# A minibinder on a DUF3168 domain

The binder covers a patch of helix, strand and loop on a DUF3168 domain-containing protein from Nocardiaceae, where a phenylalanine lies among acidic side chains and arginines.

Target sequence: MTWQFPDAENVMCDLLDPIAPASTWLGDDWEKNLPQIQVNRIGGGLDPDEVTDTARLQVAVFAVNRAEVQRLNTLVRNAVREAEFSEVGGVQIDTTSEAIAGQQVPDSNPDDRRVISTYTLAFREQDL

The starting design has 68 residues, forming two helices joined by a loop: MSERERREAELEKLRRIIERASRWIRELIELLRRAERYPREKALKLIAKDARRLAELRREFAEFVRRQ

Predicted complex (target, then binder):
Amino acid sequence: MTWQFPDAENVMCDLLDPIAPASTWLGDDWEKNLPQIQVNRIGGGLDPDEVTDTARLQVAVFAVNRAEVQRLNTLVRNAVREAEFSEVGGVQIDTTSEAIAGQQVPDSNPDDRRVISTYTLAFREQDL
Amino acid sequence: MSERERREAELEKLRRIIERASRWIRELIELLRRAERYPREKALKLIAKDARRLAELRREFAEFVRRQ
Repeated sequence: MTWQFPDAENVMCDLLDPIAPASTWLGDDWEKNLPQIQVNRIGGGLDPDEVTDTARLQVAVFAVNRAEVQRLNTLVRNAVREAEFSEVGGVQIDTTSEAIAGQQVPDSNPDDRRVISTYTLAFREQDL
Repeated sequence: MSERERREAELEKLRRIIERASRWIRELIELLRRAERYPREKALKLIAKDARRLAELRREFAEFVRRQ
């Protein structure tokens, strides 16, 4: 029995996988395997109270066109919002937030095939 | 989806989160009463933290209802 903080990237991938294949890696042929969601931890750590760990996660949604990417992004936002005080794959999620709302990639051609958002997920220690 | 439908969906989502938060607090209190494997001080801190978040969620819920 080991009390530890969960792997935030894995939990987010599990949460979002019903929406589209979610992973920390896109693969070489990602443009042929759309839609996809990429999840990467970009920050966070143990909260000042030392009982929760808050992960800052970048979530990129890739799809074949703008309408689809926006539709999937809405599903992602709703899934993260709904995840507060819930379980995914046996892992408890404390609180969630949307730190940066979805943004089109600034250097992209008018082909709006990706949206990048930043979320936080907080976790308590748990027996994993 | 209309603005009203979107707001109602948000209210229902918030209500579900509030219910889950309340349940987690009750479960932590039960864990405290049996407290062999979870540090009492950590459980008390989590209860306080969860209660603060629950208060925020309830305030948010009330605000959405008031802005009908």

All structures here are computed, and every verdict on binding comes from a prediction about the interface, with nothing measured. Each round mutates the parent, the best design so far, and is compared with it. Residues belong to the binder unless marked as the target's.

## Along the two helices

Problem 1. What does E27->Q, in helix 1, do?

Solution. Predicted binding is about the same, so the parent stays. Neither glutamate nor glutamine makes steady contact with the target here.

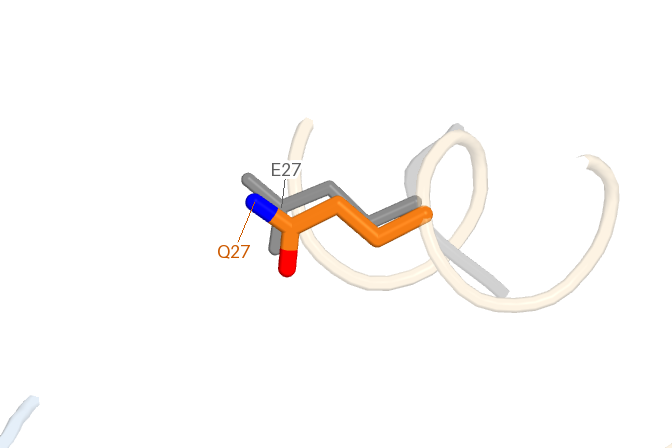
E27->Q, with the old side chain gray and the new orange; target residues, blue in other close-ups, are too distant to appear. Each close-up shows one of several predicted models, with close polar atoms joined by dashes; a bond that most other predictions lack is treated as absent in the text.

Problem 2. How does R53->Q, in helix 2, fare?

Solution. The calculation has no real preference, and R53 stays. Glutamine still packs against target F85 and T95. It gives up a salt bridge to target E84 but also removes a positive charge near target R81, changes that may offset each other.

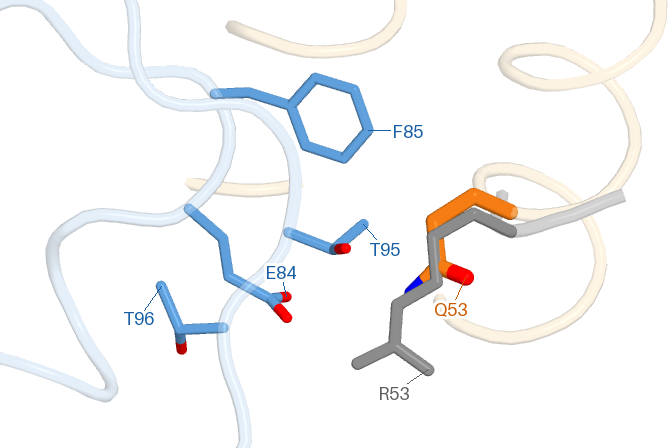
R53->Q beside target E84, F85 and T95.

Problem 3. What follows from K42->R/F64->A, both in helix 2?

Solution. Predicted binding is stronger, and this becomes the parent. Arginine, like lysine, rests on target V51 and pairs with target E125, while position 64 has no lasting contact before or after. The contacts do not explain the gain, and neither mutation can be credited alone.

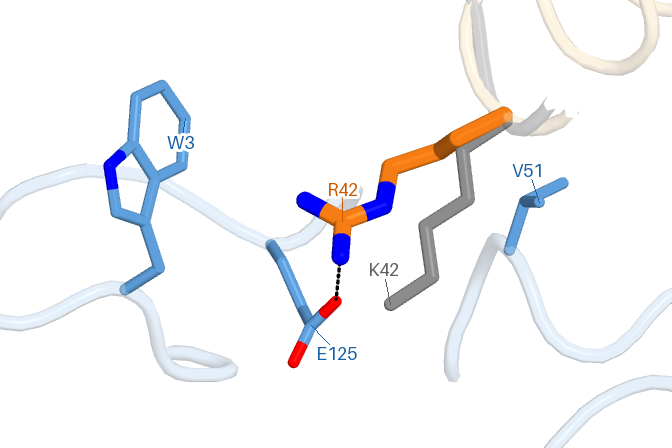
K42->R with target W3, V51 and E125.

Problem 4. How does K49->M/R53->Q, along helix 2, compare?

Solution. It is predicted to bind far more weakly and is dropped. K49 forms salt bridges with target D47 and D49 and a hydrogen bond to target T52; uncharged methionine only grazes that loop. Q53 retains target F85 but loses target E84 and T95. Since R53->Q alone is neutral in an earlier parent, losing the lysine is the likelier cause.

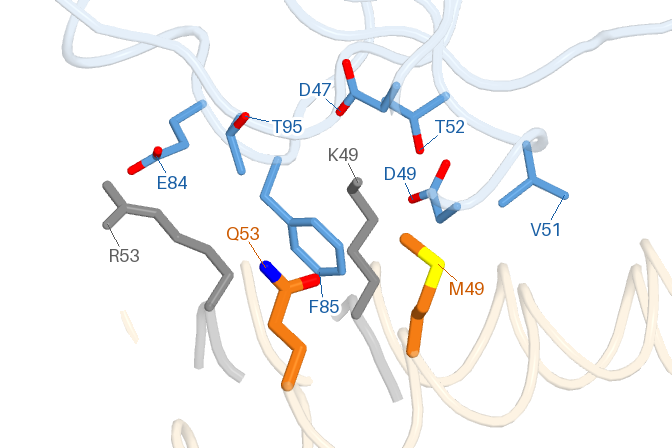
K49->M/R53->Q with target D47, D49, T52, E84 and F85.

Problem 5. What is the effect of K13->R, in helix 1?

Solution. The calculation favors it, and it is carried forward. Lysine hydrogen-bonds to target N78 and lies against target R81 and E82. Arginine stays against target R81 and bonds to its backbone. That bond may outweigh both the neighbouring like charge and the loss of E60's salt bridge to the same residue.

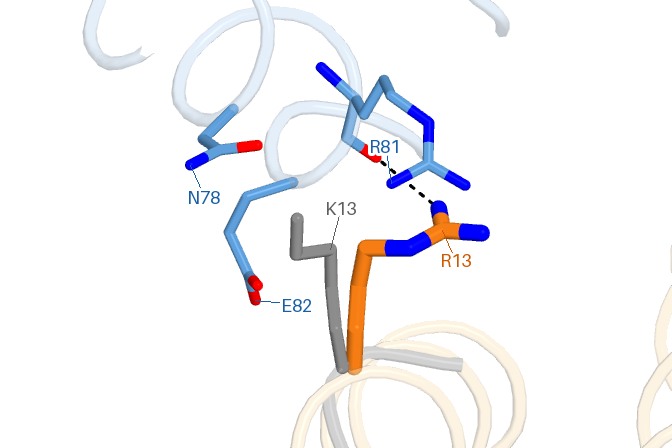
K13->R near target N78, R81 and E82.

Problem 6. What happens with E27->Q/R58->E, one mutation in each helix?

Solution. Predicted binding hardly moves, and the pair is left behind. Neither position holds on to the target, before or after the changes in charge.

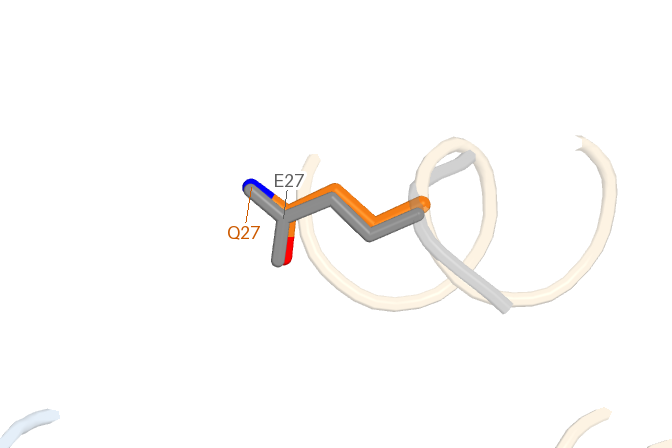
E27->Q, with no target residue near enough to draw.

Problem 7. Where does V65->I, late in helix 2, lead?

Solution. It is predicted to bind about as tightly as the parent, which remains. The side chain grows by one carbon, but neither version has a steady target partner.

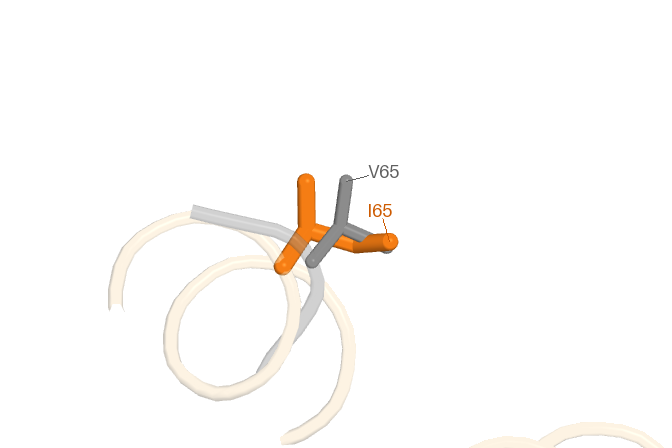
V65->I, with no target residue in range.

## The central patch and the binder's loop

Problem 8. How does W24->Y/R42->E, spanning both helices, perform?

Solution. Predicted binding is weaker, so the parent stands. W24 spreads across target F85, S86, Q92, I93, D94 and R124; tyrosine covers less, though it hydrogen-bonds to the last two. E42 still touches target V51 but cannot form the salt bridge to target E125. Either loss could matter.

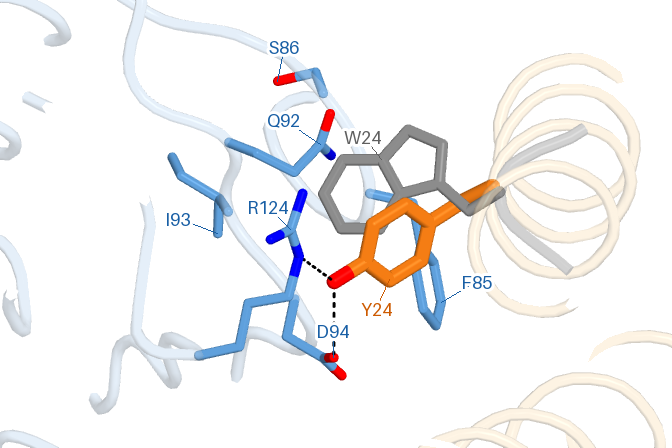
W24->Y among target F85, Q92, D94 and R124.

Problem 9. What comes of R34->D/R58->E, in the loop and helix 2?

Solution. The design is predicted to bind more tightly and becomes the parent. Neither site contacts the target steadily, yet hydrogen bonds appear elsewhere: a backbone bond between R37 and target W3, Y38 to target E125, and R42 to the backbone of target E50. Perhaps the charge reversals settle the loop. Round 6 hints that R58->E contributes little, but R34->D is not tested alone.

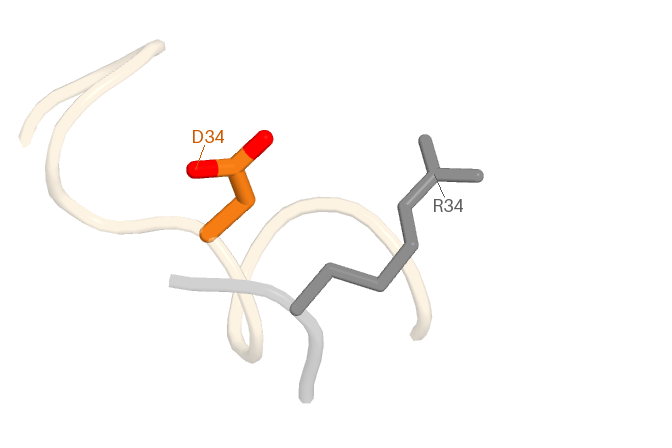
R34->D, with no target residue close enough to show.

Problem 10. What does R37->L, in the loop, do?

Solution. The calculation strongly disfavors it, and R37 stays. Arginine lies against target M1 and W3, with a backbone hydrogen bond to the latter. With leucine, the binder cannot be placed reliably, so its contacts cannot be read. R37 may help anchor the loop at the target's N-terminus.

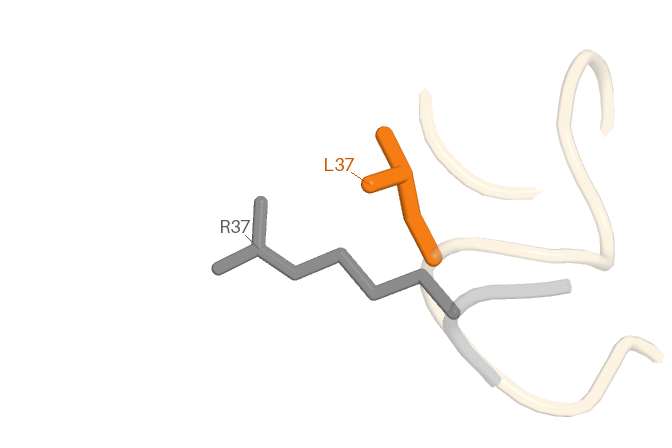
R37->L, with the old binder overlaid on the new pose and no target residue near enough to draw.

Problem 11. How does W24->Y fare alone?

Solution. Predicted binding is essentially unchanged, and W24 is kept. Tyrosine still packs against target F85, Q92, I93 and R124, and exchanges tryptophan's bond to the target F85 backbone for bonds to the backbone of target S86 and I93. This points toward R42->E as the liability in round 8, although the parent differs.

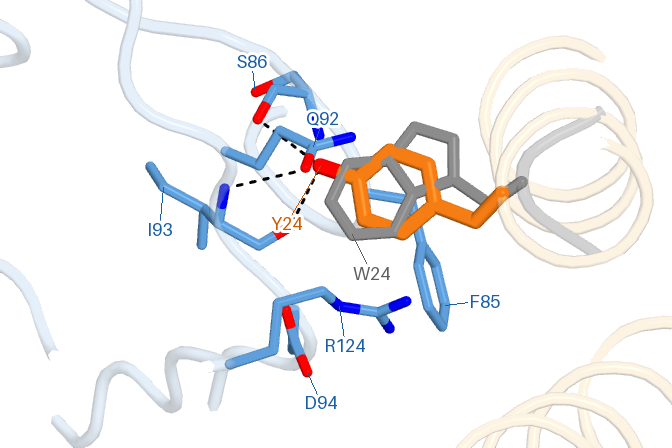
W24->Y with target F85, S86, Q92 and I93.

Problem 12. What results from R20->W, in helix 1?

Solution. Predicted binding is much weaker, and the mutation is discarded. Arginine donates hydrogen bonds to the backbone of target E82, E84 and F85 and forms a salt bridge with target E82. Tryptophan merely leans on target F85 and E87. Its bulk apparently cannot replace a charged group able to reach several oxygens at once.

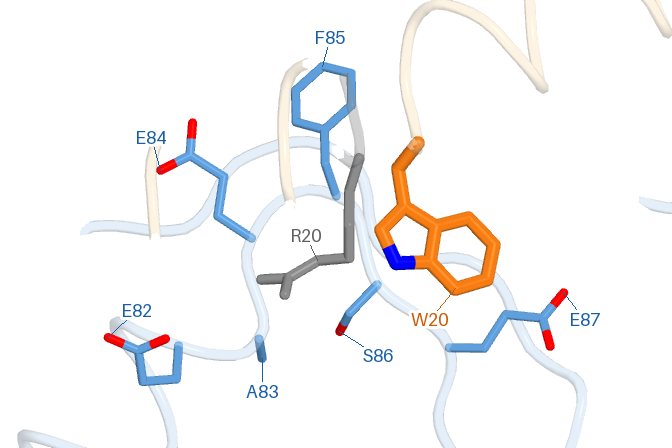
R20->W alongside target residues E82 through E87.

## The face of helix 2

Problem 13. How does K49->R compare with the parent?

Solution. The calculation rates them about equally, so K49 stays. Arginine keeps the hydrogen bond to target T52 but trades salt bridges with target D47 and D49 for one with target D94, close to the positive target R124. Together with round 4, this suggests that a positive charge matters more than its exact partner.

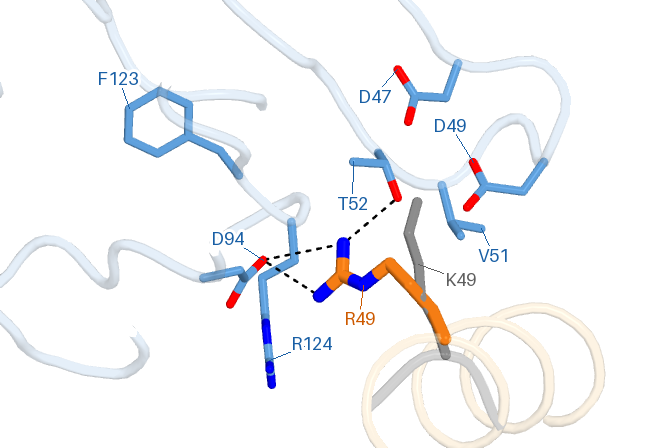
K49->R amid target D47, D49, T52, D94 and R124.

Problem 14. What changes with R53->I?

Solution. Predicted binding holds level, and the parent is retained. Isoleucine loses the salt bridge to target E84 but preserves packing against target F85 and T95. As with glutamine in round 2, that packing seems sufficient.

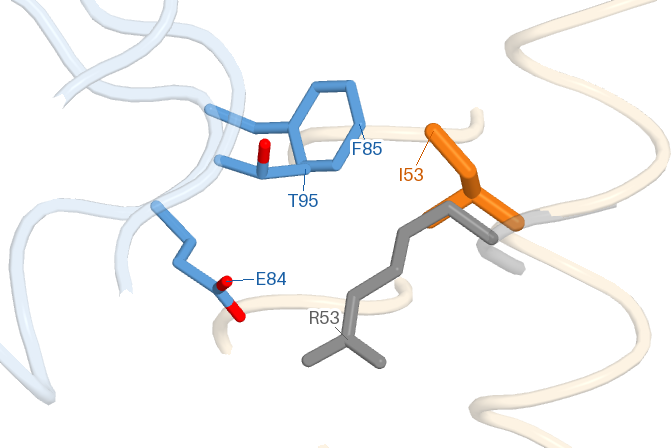
R53->I facing target E84, F85 and T95.

## Helix 1 and its neighbours

Problem 15. What is the outcome of R13->E/A21->G, both in helix 1?

Solution. The pair is disfavored by the calculation and set aside. E13 gains a salt bridge to target R81, but loses the backbone bond and sits near the negative target E82. Glycine removes the methyl group resting on target F85 and may also loosen the helix. The two effects cannot be separated here.

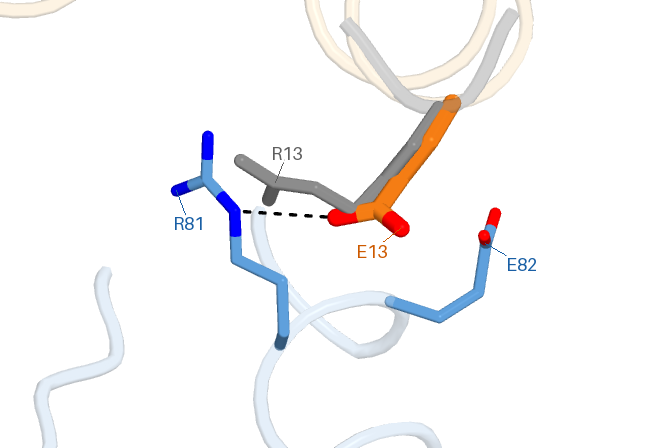
R13->E next to target R81 and E82.

Problem 16. How does I17->A/L46->E, one mutation per helix, turn out?

Solution. It is predicted to bind much more weakly and is not kept. Alanine loses isoleucine's contact with target E84. E46 keeps leucine's contacts with target V51 and R124 and even adds a salt bridge to the latter. However, R13, R20 and W24 all lose hydrogen bonds to the target backbone, suggesting that one or both hydrophobic residues help position helix 1.

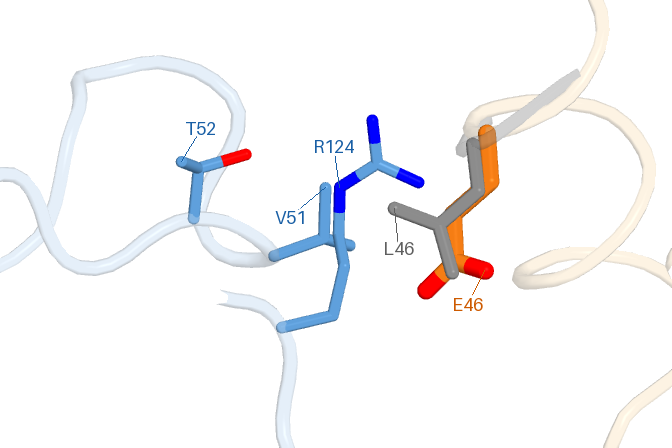
L46->E with target V51, T52 and R124.

Problem 17. What does W24->F do?

Solution. There is little change in predicted binding, so tryptophan remains. Phenylalanine's ring cannot donate the hydrogen bond to the target backbone and covers less surface, but still meets target F85, Q92 and R124. An aromatic ring against these residues appears to be enough.

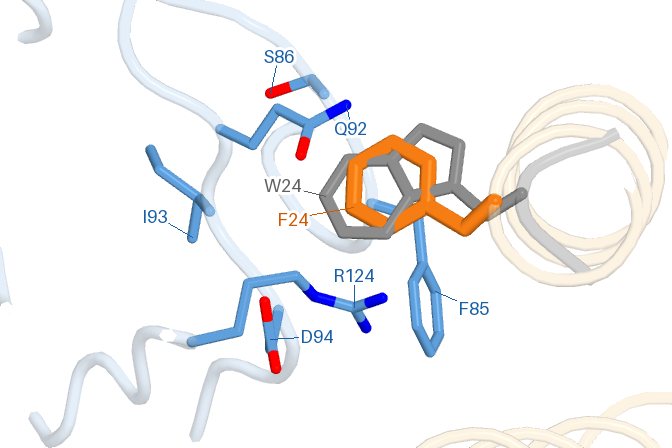
W24->F against target F85, Q92 and R124.

Problem 18. What follows from R13->E/W24->H, both in helix 1?

Solution. Predicted binding is weaker, and the parent stays. E13 again exchanges its backbone bond for a salt bridge to target R81 while approaching target E82, and E10 loses its own bridge to target R81. Histidine keeps the bond to the target F85 backbone and adds others to target Q92 and R124, but packs less widely. R13->E, shared with round 15, is a plausible cause, though never isolated.

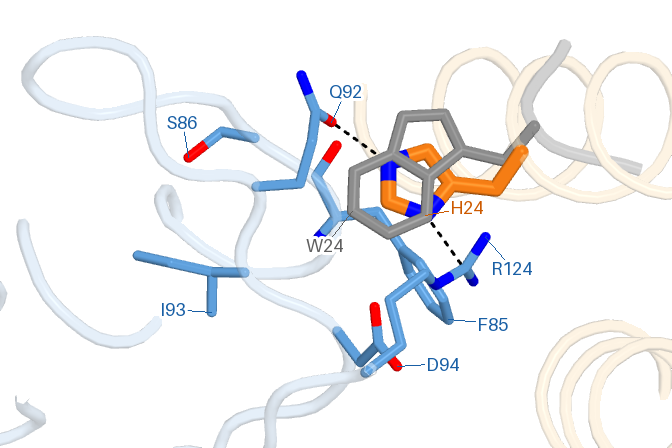
W24->H surrounded by target F85, Q92 and R124.

## The whole interface

The best design comes from round 9 and carries K13->R/R34->D/K42->R/R58->E/F64->A. It is predicted to bind far more tightly than the start, and its interface is modelled with confidence.

Final sequence: MSERERREAELERLRRIIERASRWIRELIELLRDAERYPRERALKLIAKDARRLAELEREFAEAVRRQ

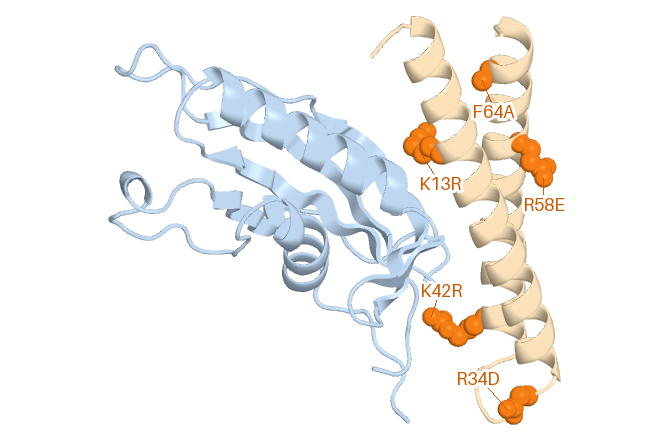
The final complex, with the target pale blue, the binder pale orange and side chains that differ from the start as orange spheres.

For this target, the predictions favor arginines at positions 13 and 20 that bond to the backbone between target R81 and F85. They favor an aromatic ring at 24 over target F85 and R124, with tryptophan, tyrosine and phenylalanine about equal. They also favor R37 at the target's N-terminus and, by inference, positive side chains at 42 and 49 facing acidic target residues. Position 53 seems to need packing more than charge, while D34, E58 and A64 accompany gains without steady target contact.

The clearest things to avoid are tryptophan at 20 and leucine at 37. Paired mutations also argue, less directly, against glutamate at 13, 42 or 46, an uncharged residue at 49, and trimming I17 or A21.